The target was phosphoribosylglycinamide formyltransferase.

Target sequence: MPQPCHVVVLISGAGGNLQALLDSLDTTHPARIQAVISNRADAYGLQRAQAAGIATRVLAHTDFDGREAFDAALIEQIDAFTPDLVVLAGFMRILTPAFVRHYRGRLLNIHPSLLPRHKGLHTHQRALEAGDTEHGCSVHFVTEELDGGPLVVQAVIPVQVDETATDLAQRVHEQEHRIYPLAVRWFAEGRLRLTPQGVMLDGQPLPATGHLIRT

Starting minibinder sequence: MLEEGDEVVYKVKVTLKGFIFNVSFVKNEDGEIYYILRWRKKDSKKEDVGRYPVDKFMNKLFNDEKLKKKGFTEEEILKLLDVLSDLILQEDAP

Predicted complex (target, then binder):
Amino acid sequence: MPQPCHVVVLISGAGGNLQALLDSLDTTHPARIQAVISNRADAYGLQRAQAAGIATRVLAHTDFDGREAFDAALIEQIDAFTPDLVVLAGFMRILTPAFVRHYRGRLLNIHPSLLPRHKGLHTHQRALEAGDTEHGCSVHFVTEELDGGPLVVQAVIPVQVDETATDLAQRVHEQEHRIYPLAVRWFAEGRLRLTPQGVMLDGQPLPATGHLIRT
Amino acid sequence: MLEEGDEVVYKVKVTLKGFIFNVSFVKNEDGEIYYILRWRKKDSKKEDVGRYPVDKFMNKLFNDEKLKKKGFTEEEILKLLDVLSDLILQEDAP
């Protein structure tokens, strides 16, 4: 692919995964981040984008009457940058089916658990309370049909004795910062695709777990 | 630093590097919204307290010299911000 893969990143918060993506980009990288869009003006990730010279936008969900109106406006904002890939990096809004359908095959999310385990919120505490011996994070495509989406890559780490949820969260964040740039690079290189038969990497189907990375 | 008439909407707690951080999202009588951060070393009764505008909380916390004096590196402060941001956002989720 001679043209760079254009990426728009959506955030709601501090932007740790955004920064990891920014750090992975050099002049030879197949992806370019065109814009960072936040639903919150206080998202520190906006300052990370600005420091990197990346266009930023704020689209406050509180300015809209319902999720459908917000998502329609969000699509307009995203599409103004003509992205090949949309990356959810700590974007905390529940997306409408119309939004998900619009970006099918080019919408990635990262979730701080070993999906399908611990869907939803508070995953680190829930993993500890469940007595899990392993935990981690998952990059997946976002689709209408699958809660948690088709898996691309998971990083697996052991849960340590007497570890707090905060300690575990930090260790998971470190793995997110490793696997999310990897998945974005695969997509930008044209190696990663969502097909009717599932997720393909280099023309080969991935297992249901996605590619597993253990540390 | 809660004042009379303040309403605590939610609280989050983070333990990191042997310190405890308690963040309260507060609405005062005039409808103004702010964060109160209370933090201390786990075994200490001495508590630092700060009051932050909502729109500047994370930036001001990142630049807080008291954390650096207690031995936090910039990288550690960013990790703290990441965890706090995640927890705050989970309380604000629809």

All structures and outcomes here were computed, and none was confirmed by experiment.

The first design swapped V to F at position 83, in the binder's helix 3, and performed about the same as the start in silico. V83 had only grazed target T166, Q170 and H173, whereas F83 packed against these and A169. Binder M58 and N59, however, lost their packing on target Y44, which may have cancelled the gain. The start remained the parent, the best design so far and the basis for further swaps.

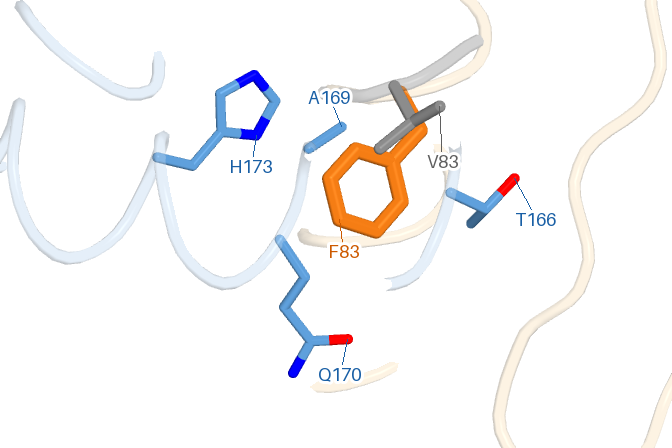
V to F at binder position 83, with the old side chain in gray, the new one in orange and target T166, A169, Q170 and H173 in blue. The close-ups each come from a single predicted structure, whose polar contacts are dashed; the discussion ignores those that don't recur across predictions.

K to E at position 79, also in helix 3, was predicted to weaken binding greatly. K79 had rested against target Q170 and formed a salt bridge with target E174. The variant could not be placed reliably, plausibly because the reversed charge turned attraction to E174 into repulsion. K79 was kept.

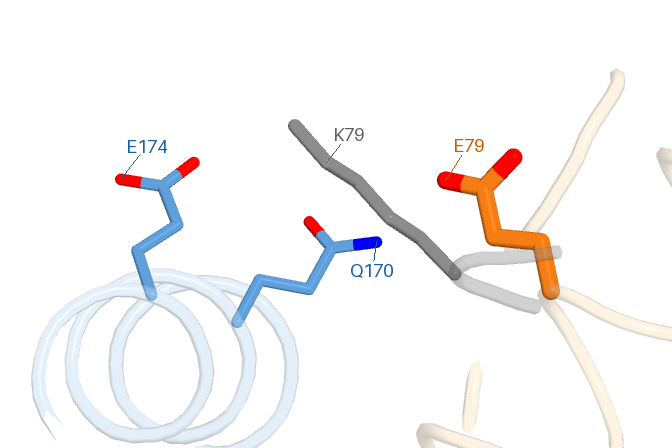
K to E at binder position 79, near target Q170 and E174.

Two helix 3 swaps, L to M at position 81 and V to L at position 83, together outperformed the parent in silico. M81 lay against target Y44 as L81 had, while L83 packed on target A169 and H173, in a patch that valine had scarcely reached. Binder N59 lost its packing on Y44. Leucine's extra reach was a plausible source of the gain, but neither swap was tested alone. This design became the parent.

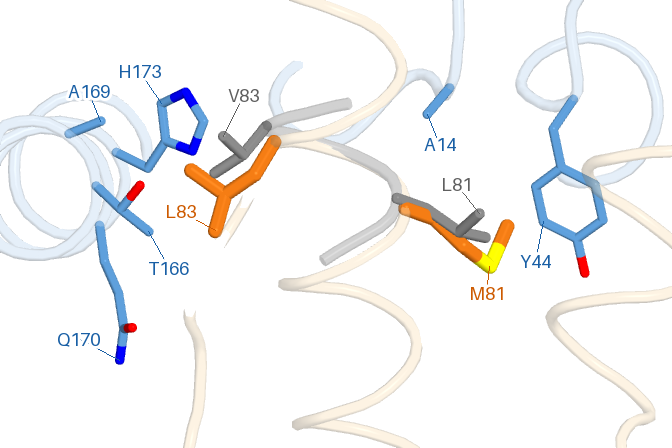
L to M at binder position 81 and V to L at position 83, with target Y44, A169 and H173.

With K to Y at position 13, in strand 1, and S to Y at position 85, in helix 3, the modelled interface deteriorated sharply. K13 had only brushed target T166, but S85 had sat against target A14 and hydrogen-bonded to its backbone. No dependable pose emerged. A ring probably could not fit where serine approached the target loop so closely, though the swap at 13 may have contributed. Both were dropped.

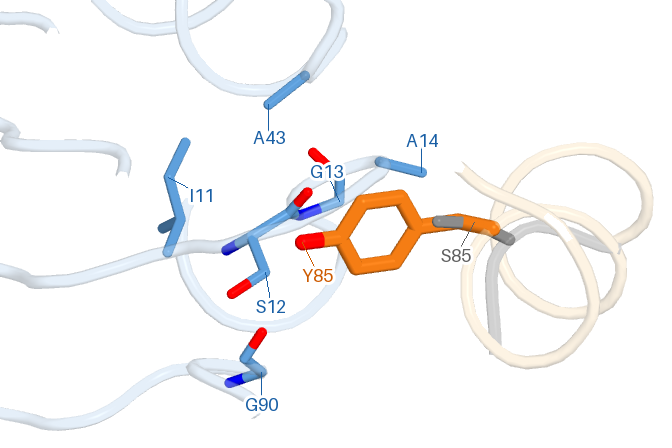
S to Y at binder position 85, laid onto the parent's pose beside target S12, G13 and A14.

A design combining M to L at position 81 with L to F at position 89, both in helix 3, was inferior by the score. L81 merely skimmed target A14, where M81 had packed on target Y44. F89 kept leucine's contacts with target R40 and M92 but traded S12 for G13. Binder V54 and F57 gained backbone hydrogen bonds to target R40 and D42, respectively, and binder M58 moved from Y44 to G13. The salt bridges from binder K79 to target E174 and from binder D82 to target R48 were lost. The pattern suggested a shifted binder whose new contacts did not repay the old ones, and the parent stood.

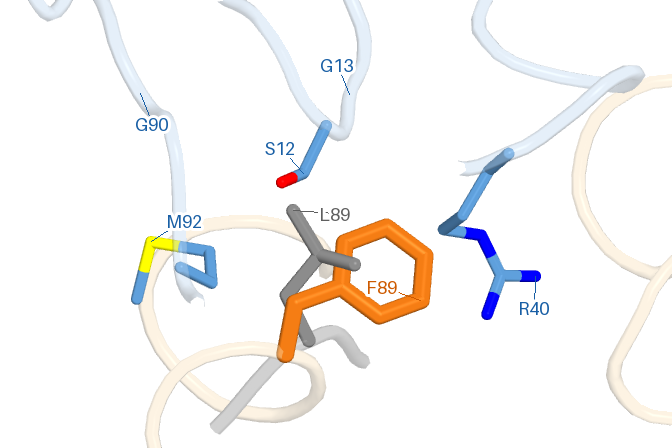
L to F at binder position 89, among target S12, G13, R40 and M92.

Swapping Q to Y at position 90, in helix 3, was predicted to impair binding severely. Q90 had packed against target L121 and H122, hydrogen-bonding to both the backbone and the side chain of H122. The variant had no trustworthy placement, perhaps because a rigid phenol could not mimic a flexible amide that both donates and accepts hydrogen bonds. Q90 stayed.

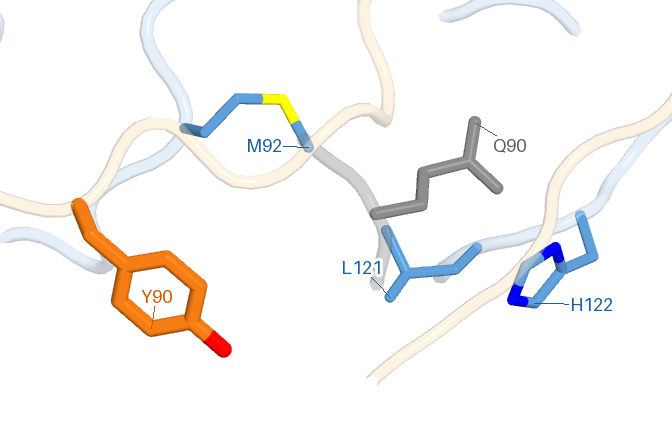
Q to Y at binder position 90, overlaid on the parent's pose with target M92, L121 and H122.

D to M at position 55, in a binder loop, underperformed by a wide margin in silico. D55 had made only glancing contact with target D42, yet the variant could not be positioned with confidence. The contacts did not explain the loss, and the swap was discarded.

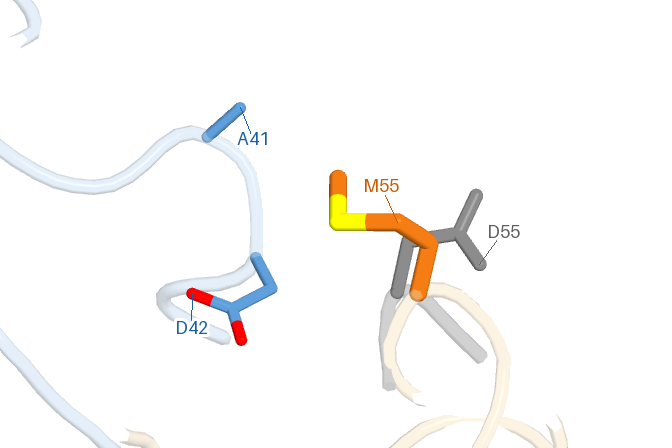
D to M at binder position 55, shown on the parent's pose near target A41 and D42.

V to W at position 54, in the same loop, and M to V at position 58, in helix 1, gave a design far inferior by the score. V54 had hardly met target D42, while M58 had leaned on target Y44. The variant lacked a reliable pose. Tryptophan may have been too bulky, or the short, branched valine may have failed to reach Y44, and the pairing left this unresolved. Neither was retained.

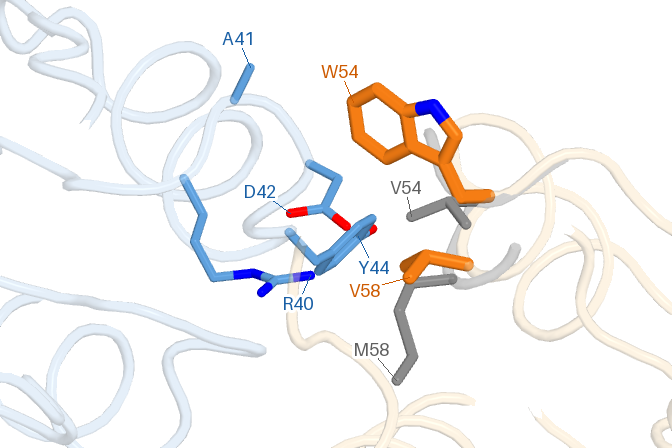
V to W at binder position 54 and M to V at position 58, laid onto the parent's pose with target R40, D42 and Y44.

After N to D at position 59, in helix 1, the modelled interface improved greatly. N59 had lightly touched target Y44 and Q47, D59 brushed only Q47, and the salt bridge from binder K79 to target E174 disappeared. These contacts did not account for the gain. A negative charge might have suited the target helix bearing R48, but no such pairing appeared. This design became the parent, carrying D59, M81 and L83.

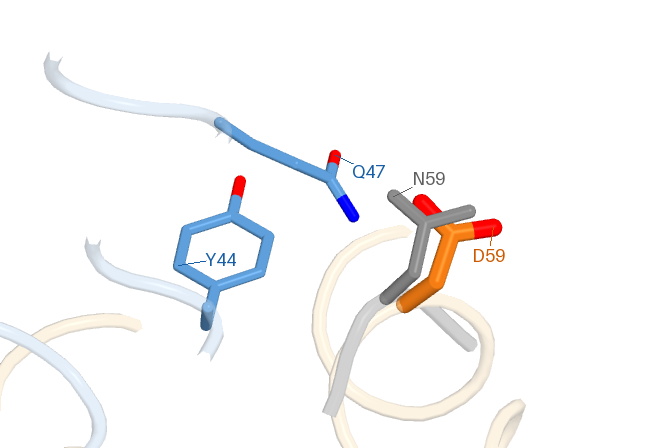
N to D at binder position 59, beside target Y44 and Q47.

M to L at position 81 together with L to K at position 83 was predicted to weaken binding markedly. In the parent, M81 had packed on target Y44, and L83 on target A169 and H173. No convincing arrangement was found for the variant. Since the start had accommodated L81, the likelier cause was a charged lysine in a spot suited to nonpolar packing, although that swap was not isolated. The parent was unchanged.

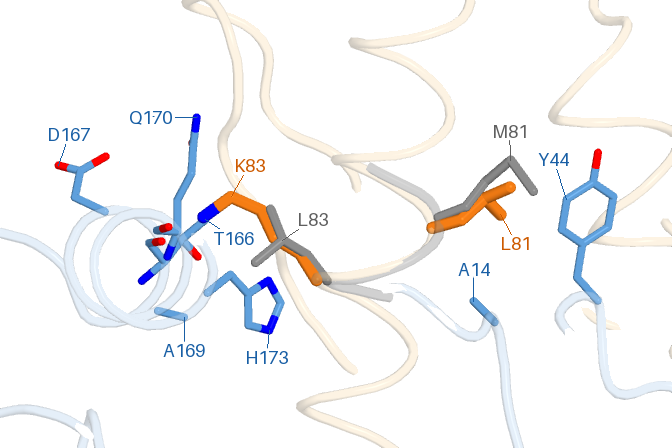
M to L at binder position 81 and L to K at position 83, overlaid on the parent's pose with target Y44, A169 and H173.

On its own, L to F at position 83 heavily underperformed the parent in silico. F83 packed on target T166, Q170 and H173 but gave up leucine's packing on A169, and binder K79 gained packing on Q170. The contacts offered no clear reason for so large a drop. Phenylalanine had roughly matched valine in the starting background and now fell well below leucine, suggesting that shape mattered more here than bulk. L83 was kept.

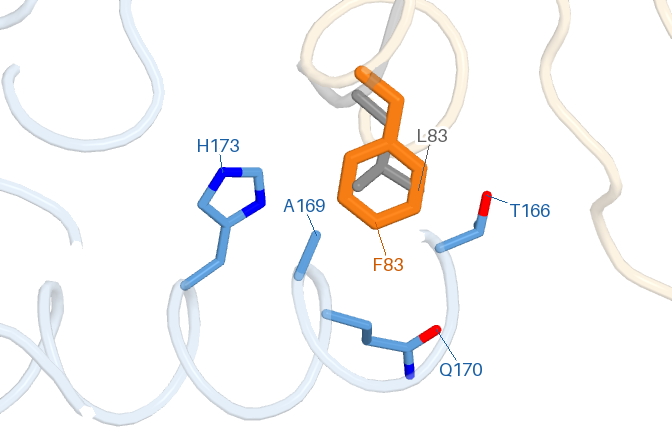
L to F at binder position 83, with target T166, A169, Q170 and H173.

The helix 3 swaps L to E at position 78 and D to W at position 82 made the modelled interface deteriorate badly. L78 had been just within reach of target Y44 and R48, and D82 had formed a salt bridge with R48. The variant's placement was uncertain. Replacing that carboxylate with a large, uncharged ring seemed the main suspect, without clearing E78. Both swaps were rejected.

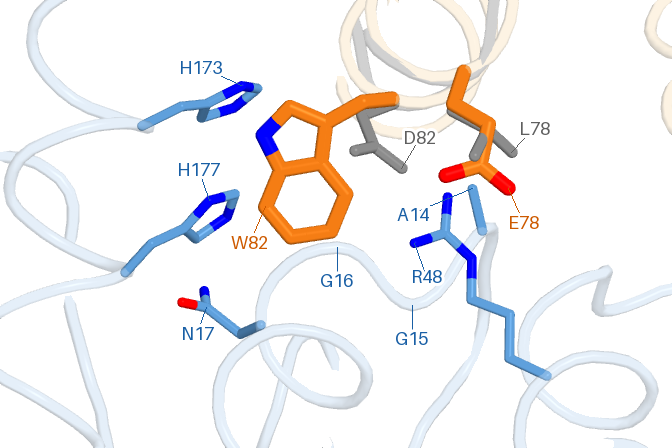
L to E at binder position 78 and D to W at position 82, shown on the parent's pose near target G16, N17 and R48.

F to L at position 62, in helix 1, paired with L to P at position 78, proved far inferior by the score. L62 grazed target Y44 much as F62 had in the parent, while P78 kept a faint contact with target R48 and lost the one with Y44. Such small changes explained little. Proline lacks a backbone amide hydrogen and may have distorted helix 3, which carried most of the interface, but its effect was not separated from that of L62. The parent stood.

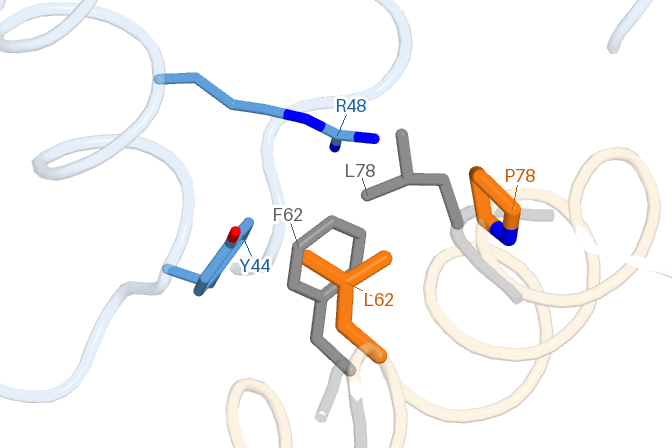
F to L at binder position 62 and L to P at position 78, with target Y44 and R48.

Changing L to K at position 89 was predicted to impair binding substantially. L89 had nestled among target S12, R40 and M92, and the lysine variant yielded no credible pose. Its positive charge would probably have been costly to bury beside M92 and repelled by R40. L89 remained.

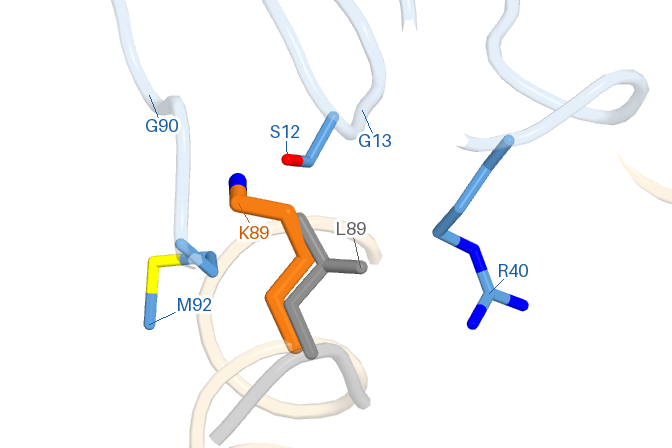
L to K at binder position 89, near target S12, R40 and M92.

The design with D to E at position 82 underperformed greatly in silico. D82 had paired with target R48, and although glutamate preserved the charge, the variant could not be placed securely. The added methylene may have pushed the carboxylate out of register or crowded the nearby glycine-rich target loop. Charge alone appeared insufficient, and D82 was retained.

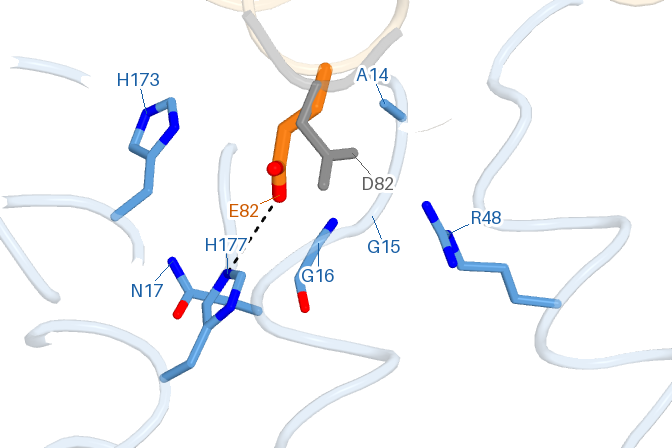
D to E at binder position 82, beside target G15, G16, N17 and R48.

D to L at position 86, in helix 3, was predicted to weaken binding drastically. D86 had hydrogen-bonded to target H173, which a leucine side chain cannot do. No reliable pose resulted, suggesting that this spot needed a polar partner for the histidine, even though binder L83 packed on the same residue. The swap was dropped.

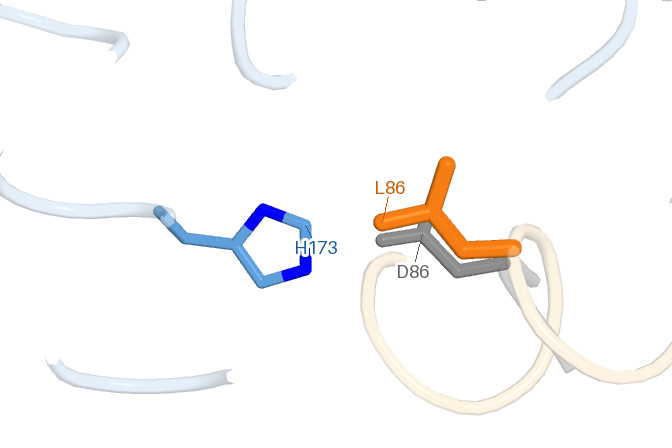
D to L at binder position 86, with target H173.

With M to R at position 58, the modelled interface deteriorated steeply. M58 had packed against target Y44, whereas the variant had no well-defined placement. Both designs that replaced this methionine fared poorly, consistent with a need for a long, uncharged side chain, although only this one tested the position alone. M58 stayed.

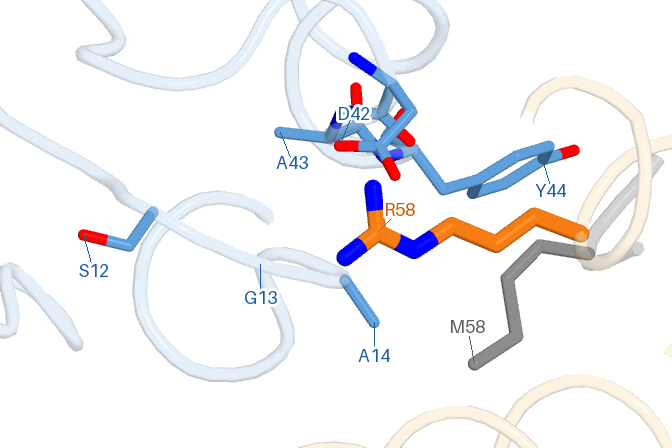
M to R at binder position 58, laid onto the parent's pose near target G13, D42 and Y44.

F to K at position 25, in strand 2, combined with F to A at position 62, was superior to the parent by the score. Neither F25 nor K25 made a lasting contact with the target. A62 packed on target Y44, which the parent's F62 had only brushed. The smaller side chain may have let helix 1 settle closer to the tyrosine, but an indirect effect of K25 could not be excluded. Both swaps were kept.

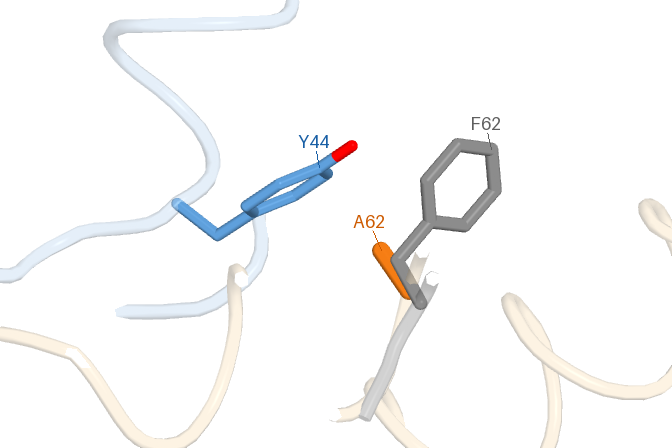
F to A at binder position 62, beside target Y44.

That design was the best overall, far outperforming the start in silico with a confidently predicted interface. It differed from the start by carrying K25, D59, A62, M81 and L83.

Final sequence: MLEEGDEVVYKVKVTLKGFIFNVSKVKNEDGEIYYILRWRKKDSKKEDVGRYPVDKFMDKLANDEKLKKKGFTEEEILKLMDLLSDLILQEDAP

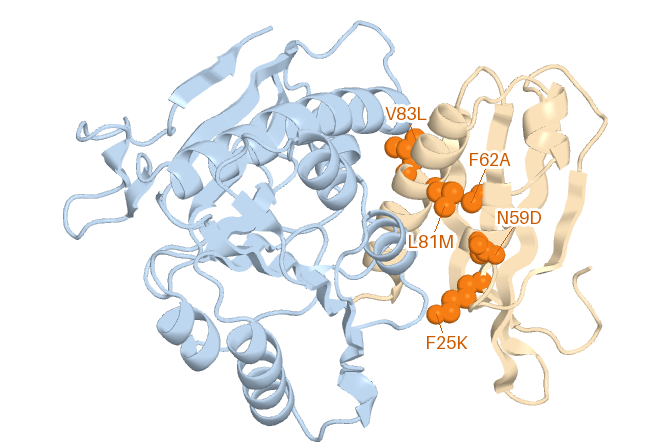
The whole final complex, with the target in pale blue, the binder in pale orange and the side chains that differ from the start as orange spheres.

The predictions favored a binder whose helix 3 carried most of the interface through closely fitted polar groups. Binder D82 formed a salt bridge with target R48 and a hydrogen bond to the target G16 backbone, and the small S85 bonded to the target A14 backbone. Binder D86 bonded to target H173, Q90 met target L121 and H122, and D92, which was never varied, paired with target R40.

For packing, they favored nonaromatic, nonpolar side chains: leucine at binder position 83 against target A169 and H173, leucine at 89 against target S12, R40 and M92, and binder M58, A62 and M81 around target Y44. The support for A62, M81 and K25 came only from paired swaps. Aspartate was preferred to asparagine at binder position 59, and lysine to glutamate at 79, though neither was a main contact in the final complex. The predictions disfavored designs with aromatic bulk at binder positions 82, 83, 85, 89 or 90, positive charge at 58, 83 or 89, or proline in helix 3, with several of these seen only alongside another swap. They also argued against replacing binder D55 or D86 with a nonpolar residue, or lengthening D82 by even one carbon.